# Designing a minibinder for a barstar domain-containing protein

The target is a barstar (barnase inhibitor) domain-containing protein from Massilia violaceinigra.

Target sequence: MRNETLRIDLTYARSPLFVRQTVARAFGIPINQEFTWELLRDLICNLDASALPKEIVFSGWSNMEITIREEAERLSGFLQVLQKRHPDIKVSIIILD

Starting binder sequence: SPEEIYAKQDEYERLLGLLERYSGGDVEKLKKVLESFRRLARETRAAEKAVEPGSSEASAYDALYGMAKNKVRQTEEKIAELEQ

Folding the sequences together gives this model.
Amino acid sequence: MRNETLRIDLTYARSPLFVRQTVARAFGIPINQEFTWELLRDLICNLDASALPKEIVFSGWSNMEITIREEAERLSGFLQVLQKRHPDIKVSIIILD
Amino acid sequence: SPEEIYAKQDEYERLLGLLERYSGGDVEKLKKVLESFRRLARETRAAEKAVEPGSSEASAYDALYGMAKNKVRQTEEKIAELEQ
């Protein structure tokens, strides 16, 4: 059975490295190196649909974005590629005050 | 506390730099880096167990613990390679 929802908490991911590592870990990628967005695209976006969630929900995005805006843009770009390759995946970003 | 989480993240990144710097063959300094990664992993796991399970703090510590543990393994392998 395919996972329904993958929840990714970015509250404490305040460096570009930790954003990428948090994403990798959430997708079940063994943490065996310091990932780049290029590598994560290869490792995650090329997965079979049965290995990917139907929905991805981010929390703590605002905390991350305030600190490392450029990396938030890179994460958004990664998600755009993922959704283009897997149009059935929903991405939700929880915004909390 | 958030400050503790950030300090441990900073320590991890500092140790990464040292690992890269000394991987050219400075085994004595690599052994010190190894002990520092071991301490980081140990302290991070203890910190994770002290916070509410499922919290954002627990999630951050769990990720950092896994990363530090992986670097313990990688540093051990590098030292073994250099001592051959």

All structures and binding effects described here were predicted by computation, not measured.

## The surface around target Y12 and S15

The first variant combined E57→D, A60→S and A63→G in binder helix 3 and gave a large predicted loss. In the starting design, binder E57 and A60 had rested against target Y12, and A63 against target R25. The variant could not be placed reliably on the target, so its contacts offered no explanation. All three new residues favor helices less than those they replaced, which may have contributed.

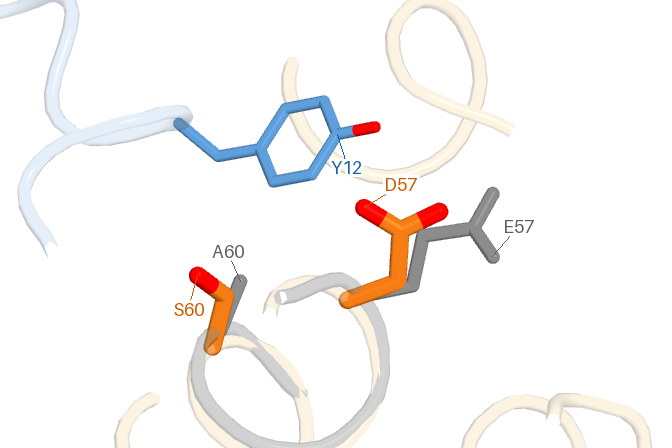
Binder E57→D and A60→S near target Y12, overlaid on the earlier design's pose, with old side chains gray, new ones orange and target residues blue. In every panel, a dashed line is a polar contact in that particular model; the description keeps to bonds found in a majority of the models.

Y6→E and E13→Q in helix 1, with D62→E in helix 3, made a poorer predicted binder than the starting design. Binder E6 formed a salt bridge with target R14 but gave up the tyrosine's contact with target Y12. Binder Q13 kept a hydrogen bond to target S15 while losing touch with L17 and F18, and binder E62 preserved the salt bridge to target R25. The lost packing may have outweighed the new charge pair.

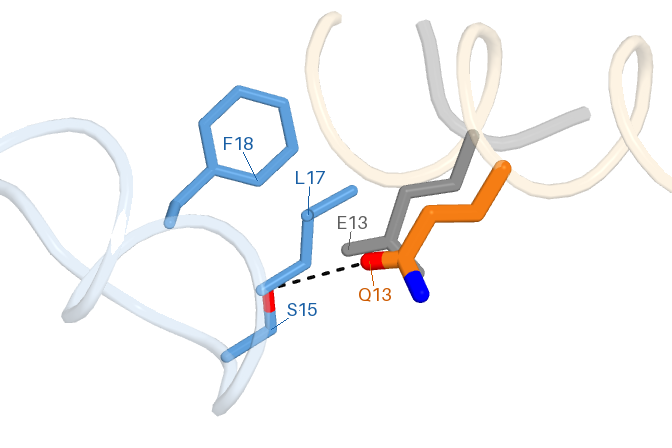
Binder E13→Q beside target S15, L17 and F18.

E13→A, made alone on the starting design, brought a predicted loss. Alanine retained neither the hydrogen bond to target S15 nor the packing against L17 and F18, and nearby binder Y12 and L16 lost contacts too. Glutamate probably served in two ways, its carboxylate accepting a hydrogen bond while its methylene groups lay against nonpolar side chains.

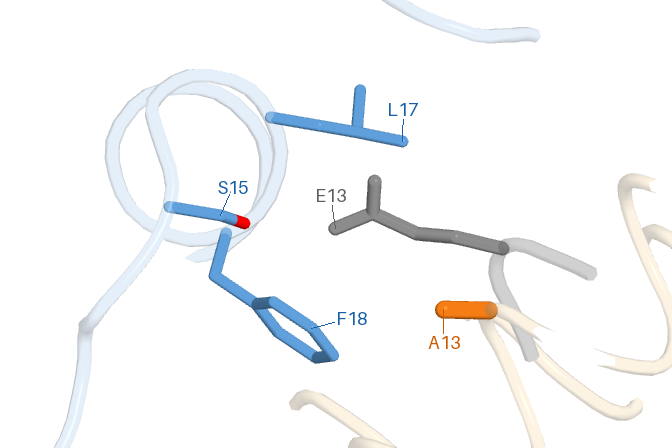
Binder E13→A beside target S15, L17 and F18.

## Helix 3 and the target's F18, R25 and I31

The single substitution M67→Y produced a predicted gain. Methionine had lain against target F18, Q21 and I31. Tyrosine kept those partners, reached target R25 and hydrogen-bonded to the Q21 backbone, although binder Y12 lost its bond to target E34. A broad ring plausibly covered this patch better than a slender, flexible chain. This variant became the current lead.

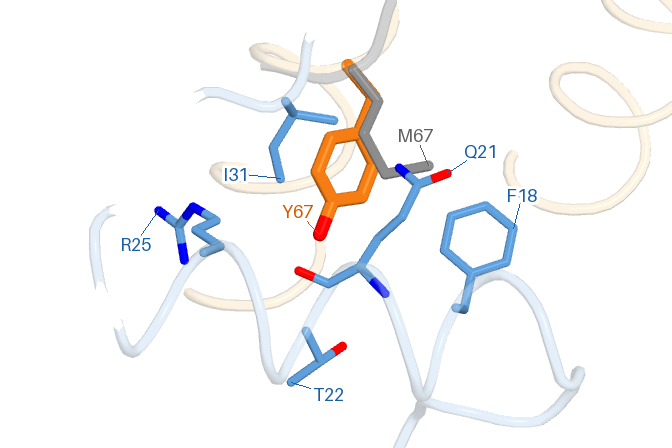
Binder M67→Y among target F18, Q21, T22, R25 and I31.

Combining E13→V, A63→W and Y67→I yielded a much poorer predicted binder. Binder W63 spread across target F18, Q21, T22, R25 and I31, but binder I67 touched only F18 and I31, and V13 could not hydrogen-bond to target S15. Whatever tryptophan added, it apparently did not compensate for the other substitutions.

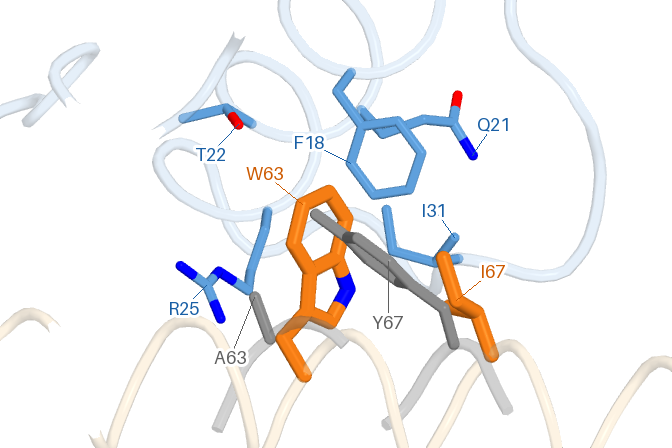
Binder Y67→I and A63→W among target F18, Q21, T22, R25 and I31.

S59→H, L64→K and Y67→Q together caused a large predicted loss. In the current lead, binder S59 had only grazed target R25, whereas L64 and Y67 both leaned on target F18. No dependable arrangement emerged for the variant, so it remains a guess that charged and polar groups were ill suited to covering that phenylalanine.

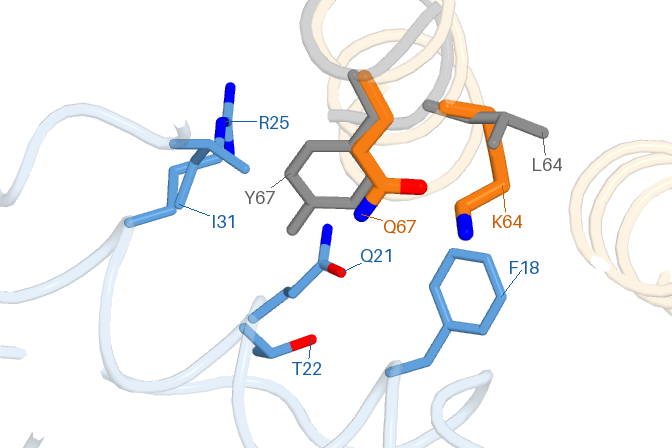
Binder Y67→Q and L64→K, overlaid on the earlier design's pose, with target F18, Q21, T22, R25 and I31.

With A63→Y, N70→A and K71→Y, the next variant was a better predicted binder. Where alanine had met only target R25, binder Y63 also reached F18 and T22 and hydrogen-bonded to the target D9 backbone. Binder A70 replaced a hydrogen bond to the target I31 backbone with packing on that residue. Binder Y71 exchanged lysine's salt bridge to target E34 for contact with I31 and Q33, including a bond to the Q33 backbone. Wider aromatic coverage probably helped, even as helix 1 lost some packing, but no substitution was isolated. All three joined Y67 in the current lead.

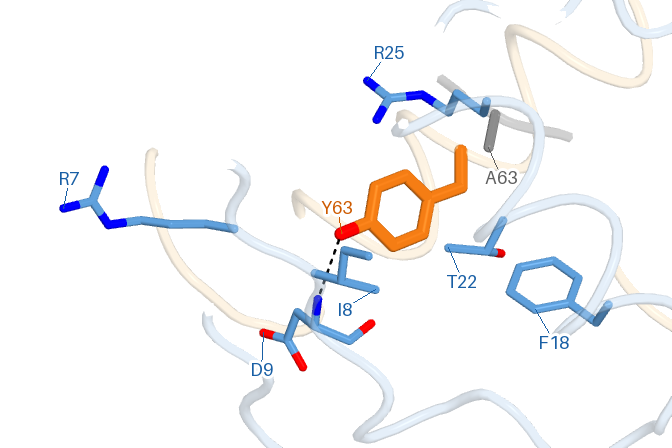
Binder A63→Y with target R7, I8, D9, F18, T22 and R25.

## The target's D9, T11 and Y12

P2→A, at the start of helix 1, led to a predicted loss. Alanine still touched target Y12, as proline had, so the local contacts did not explain the result. Binder L16, E57 and Q74 each lost an interaction, perhaps reflecting a shift in how the binder sat.

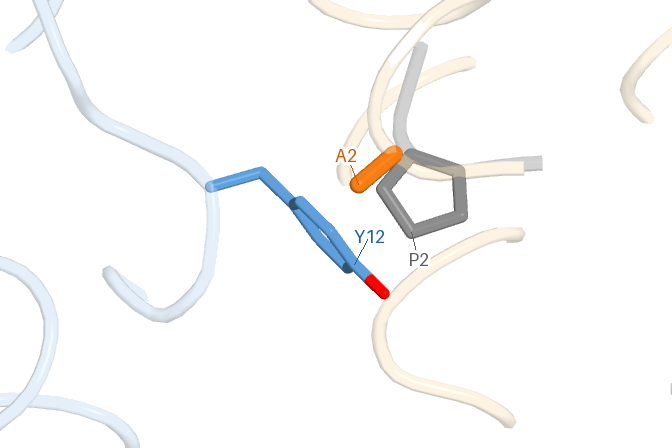
Binder P2→A beside target Y12.

A large predicted loss followed S56→N, E57→M and A70→Y in helix 3. Binder S56 had hydrogen-bonded to target D9 and T11 and nestled against T11 and Y12, whereas asparagine engaged only D9. Binder M57 stayed against target Y12 without glutamate's hydrogen bond. Binder Y70 extended from target I31 to N32 and Q33, but the loss of polar interactions at 56 and 57 may have mattered more.

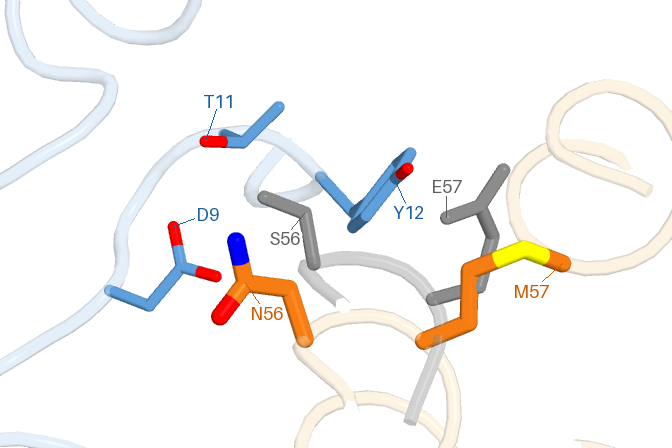
Binder S56→N and E57→M with target D9, T11 and Y12.

Q9→L in helix 1, with E57→F and S59→W in helix 3, made a much poorer predicted binder. Binder L9 and F57 kept their packing on target F18 and Y12, respectively, but neither retained its hydrogen bond to target Y12. Binder W59 reached beyond target D9 to I8 and T22, while binder Y63 lost its bond to the D9 backbone. The bulky tryptophan may have disturbed this tyrosine, one helical turn away.

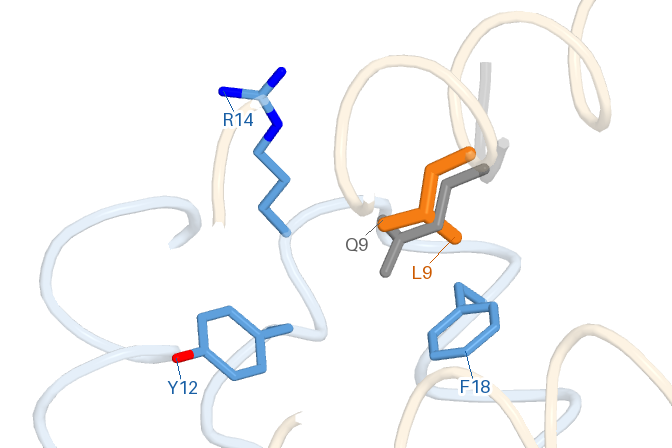
Binder Q9→L with target Y12, R14 and F18.

## The target loop from I31 to E34

The variant carrying I5→V and L16→E in helix 1, plus D62→E, showed a large predicted loss. Binder V5 preserved contact with target Y12. Binder E16, however, put a negative charge near target E34, where leucine had packed, and binder E62 merely brushed target R25 instead of forming a salt bridge. Repulsion and lost attraction could both have contributed.

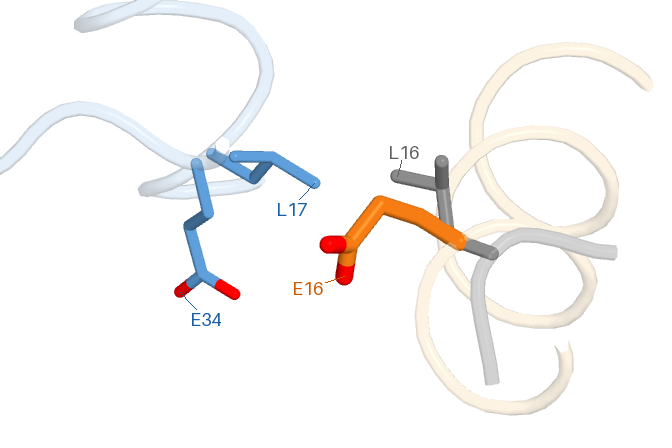
Binder L16→E beside target L17 and E34.

On its own, L16→Q gave a much poorer predicted binder. Glutamine stayed against target E34 and even added a hydrogen bond to it, but binder E57 lost its bond to target Y12 and Y63 lost contact with target R25. Since glutamine is neutral, this position seemed to need nonpolar character as well as freedom from repulsion. A new hydrogen bond need not repay the cost of taking a polar group out of water.

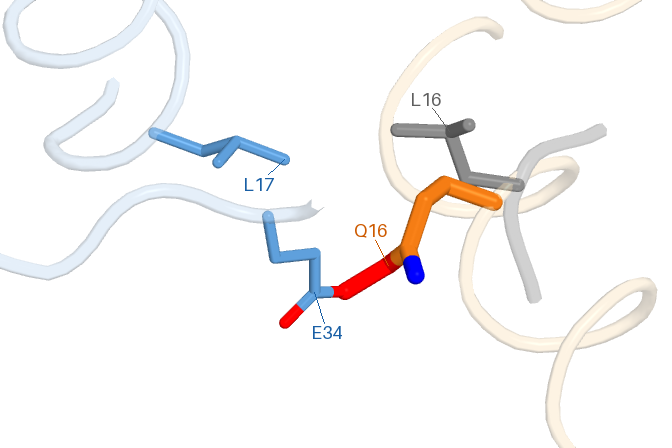
Binder L16→Q beside target L17 and E34.

Y71→D in helix 3 resulted in a predicted loss. Tyrosine had covered target I31 and Q33 and bonded to the Q33 backbone, while aspartate found no lasting partner. It was probably too short, and its charge would be an awkward match for a loop containing target E34.

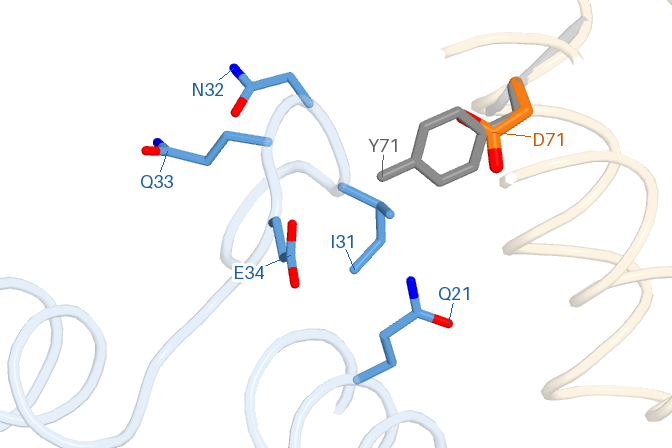
Binder Y71→D with target Q21, I31, N32, Q33 and E34.

## Along binder helices 1 and 3

S56→R made a poorer predicted binder than the current lead. Arginine formed a salt bridge with target D97 and lay against D9 and T11, but surrendered serine's hydrogen bonds to D9 and T11 and its contact with target Y12. Together with the earlier asparagine variant, this suggested that a small hydroxyl-bearing side chain suited the site.

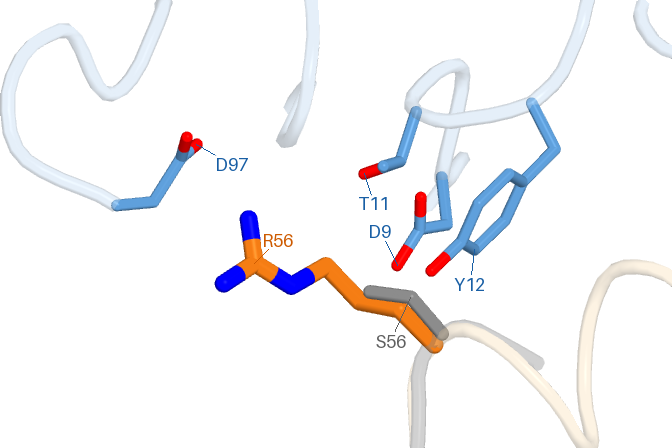
Binder S56→R with target D9, T11, Y12 and D97.

The combination of E13→T, Y67→L and Q74→Y brought a predicted loss. Binder T13 lost the hydrogen bond to target S15. Binder L67 retained much of tyrosine's packing but no longer reached target T22 or bonded to Q21, and binder Y74 met target N32 as glutamine had. The salt bridge from binder D62 to target R25 also disappeared, leaving several possible causes.

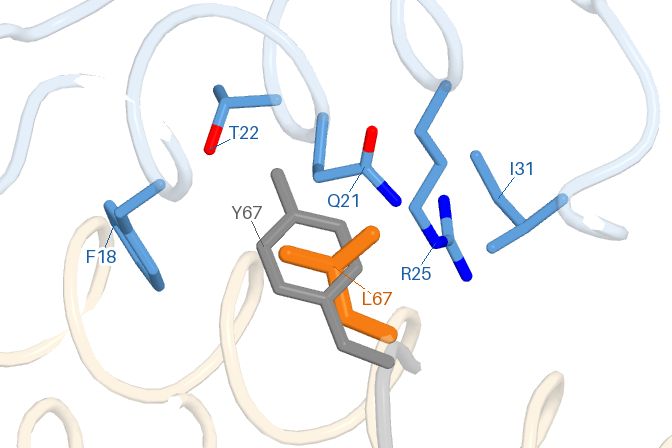
Binder Y67→L among target F18, Q21, T22, R25 and I31.

Q9→N, L16→M and Q74→F left predicted binding essentially unchanged. Binder N9 remained against target F18, with its hydrogen bond redirected from the target Y12 backbone to S15. Binder M16 kept contact with target E34 and added L17, consistent with a nonpolar preference there, while binder F74 only skimmed target N32. These substitutions were not carried forward.

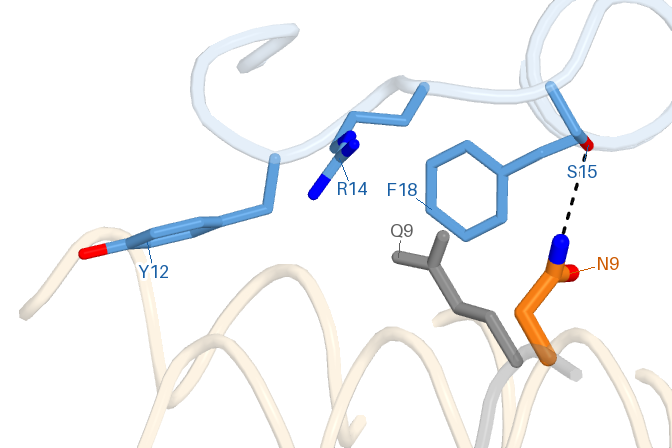
Binder Q9→N with target Y12, R14, S15 and F18.

Q9→I and E20→Q in helix 1, together with Y67→F, produced a predicted gain. Binder I9 still met target F18 but lacked the bond to the target Y12 backbone. Binder F67 kept all of tyrosine's packing partners without its hydrogen bonds, suggesting that the ring mattered more than the hydroxyl. Binder Q20 had no persistent target contact, yet it removed a negative charge near target E34. Relief of repulsion may have helped, though the three effects could not be separated. This variant became the current lead.

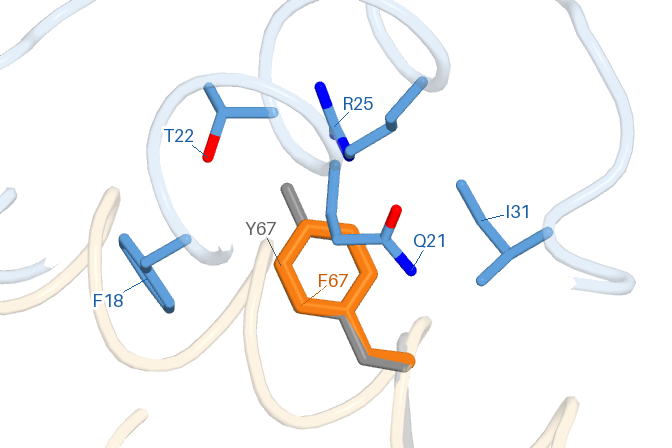
Binder Y67→F among target F18, Q21, T22, R25 and I31.

## The whole interface

That last variant was the best overall and a far better predicted binder than the starting design. It carried Q9→I, E20→Q, A63→Y, M67→F, N70→A and K71→Y.

Final binder sequence: SPEEIYAKIDEYERLLGLLQRYSGGDVEKLKKVLESFRRLARETRAAEKAVEPGSSEASAYDYLYGFAKAYVRQTEEKIAELEQ

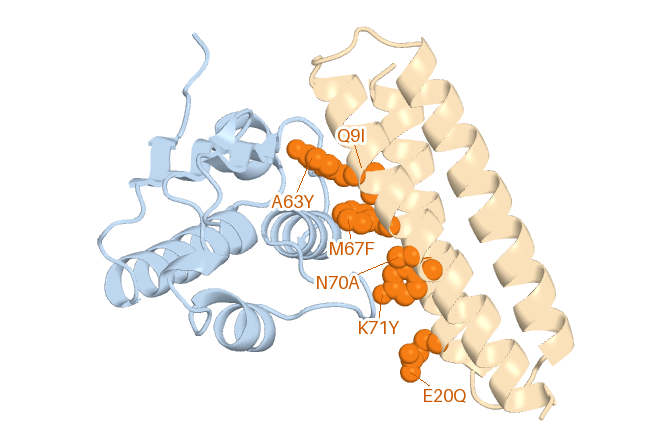
The final complex, with the target pale blue, the binder pale orange and side chains that differ from the start as orange spheres.

The predictions favored an aromatic face on binder helix 3. Y63 and F67, alongside L64, covered the target surface around F18, T22 and R25, while A70 and Y71 extended that cover onto the target's I31 loop. Single substitutions supported a ring at binder positions 67 and 71, whereas the case for Y63 and A70 rested on combined changes. On helix 1, the predictions favored a nonpolar residue at 16 and accommodated isoleucine at 9 with neutral glutamine at 20.

Around this center, they favored keeping binder P2 against target Y12, the small S56 bonded to target D9 and T11, and E13 bonded to target S15. Binder E57 and D62 also appeared worth preserving, although they were changed only in combinations. The computed results argued against acidic side chains near target E34, polar replacements for the binder's L16 or its L64 and aromatic 67 pair, and larger residues that gained contacts at the expense of the hydrogen bonds around target D9 and T11.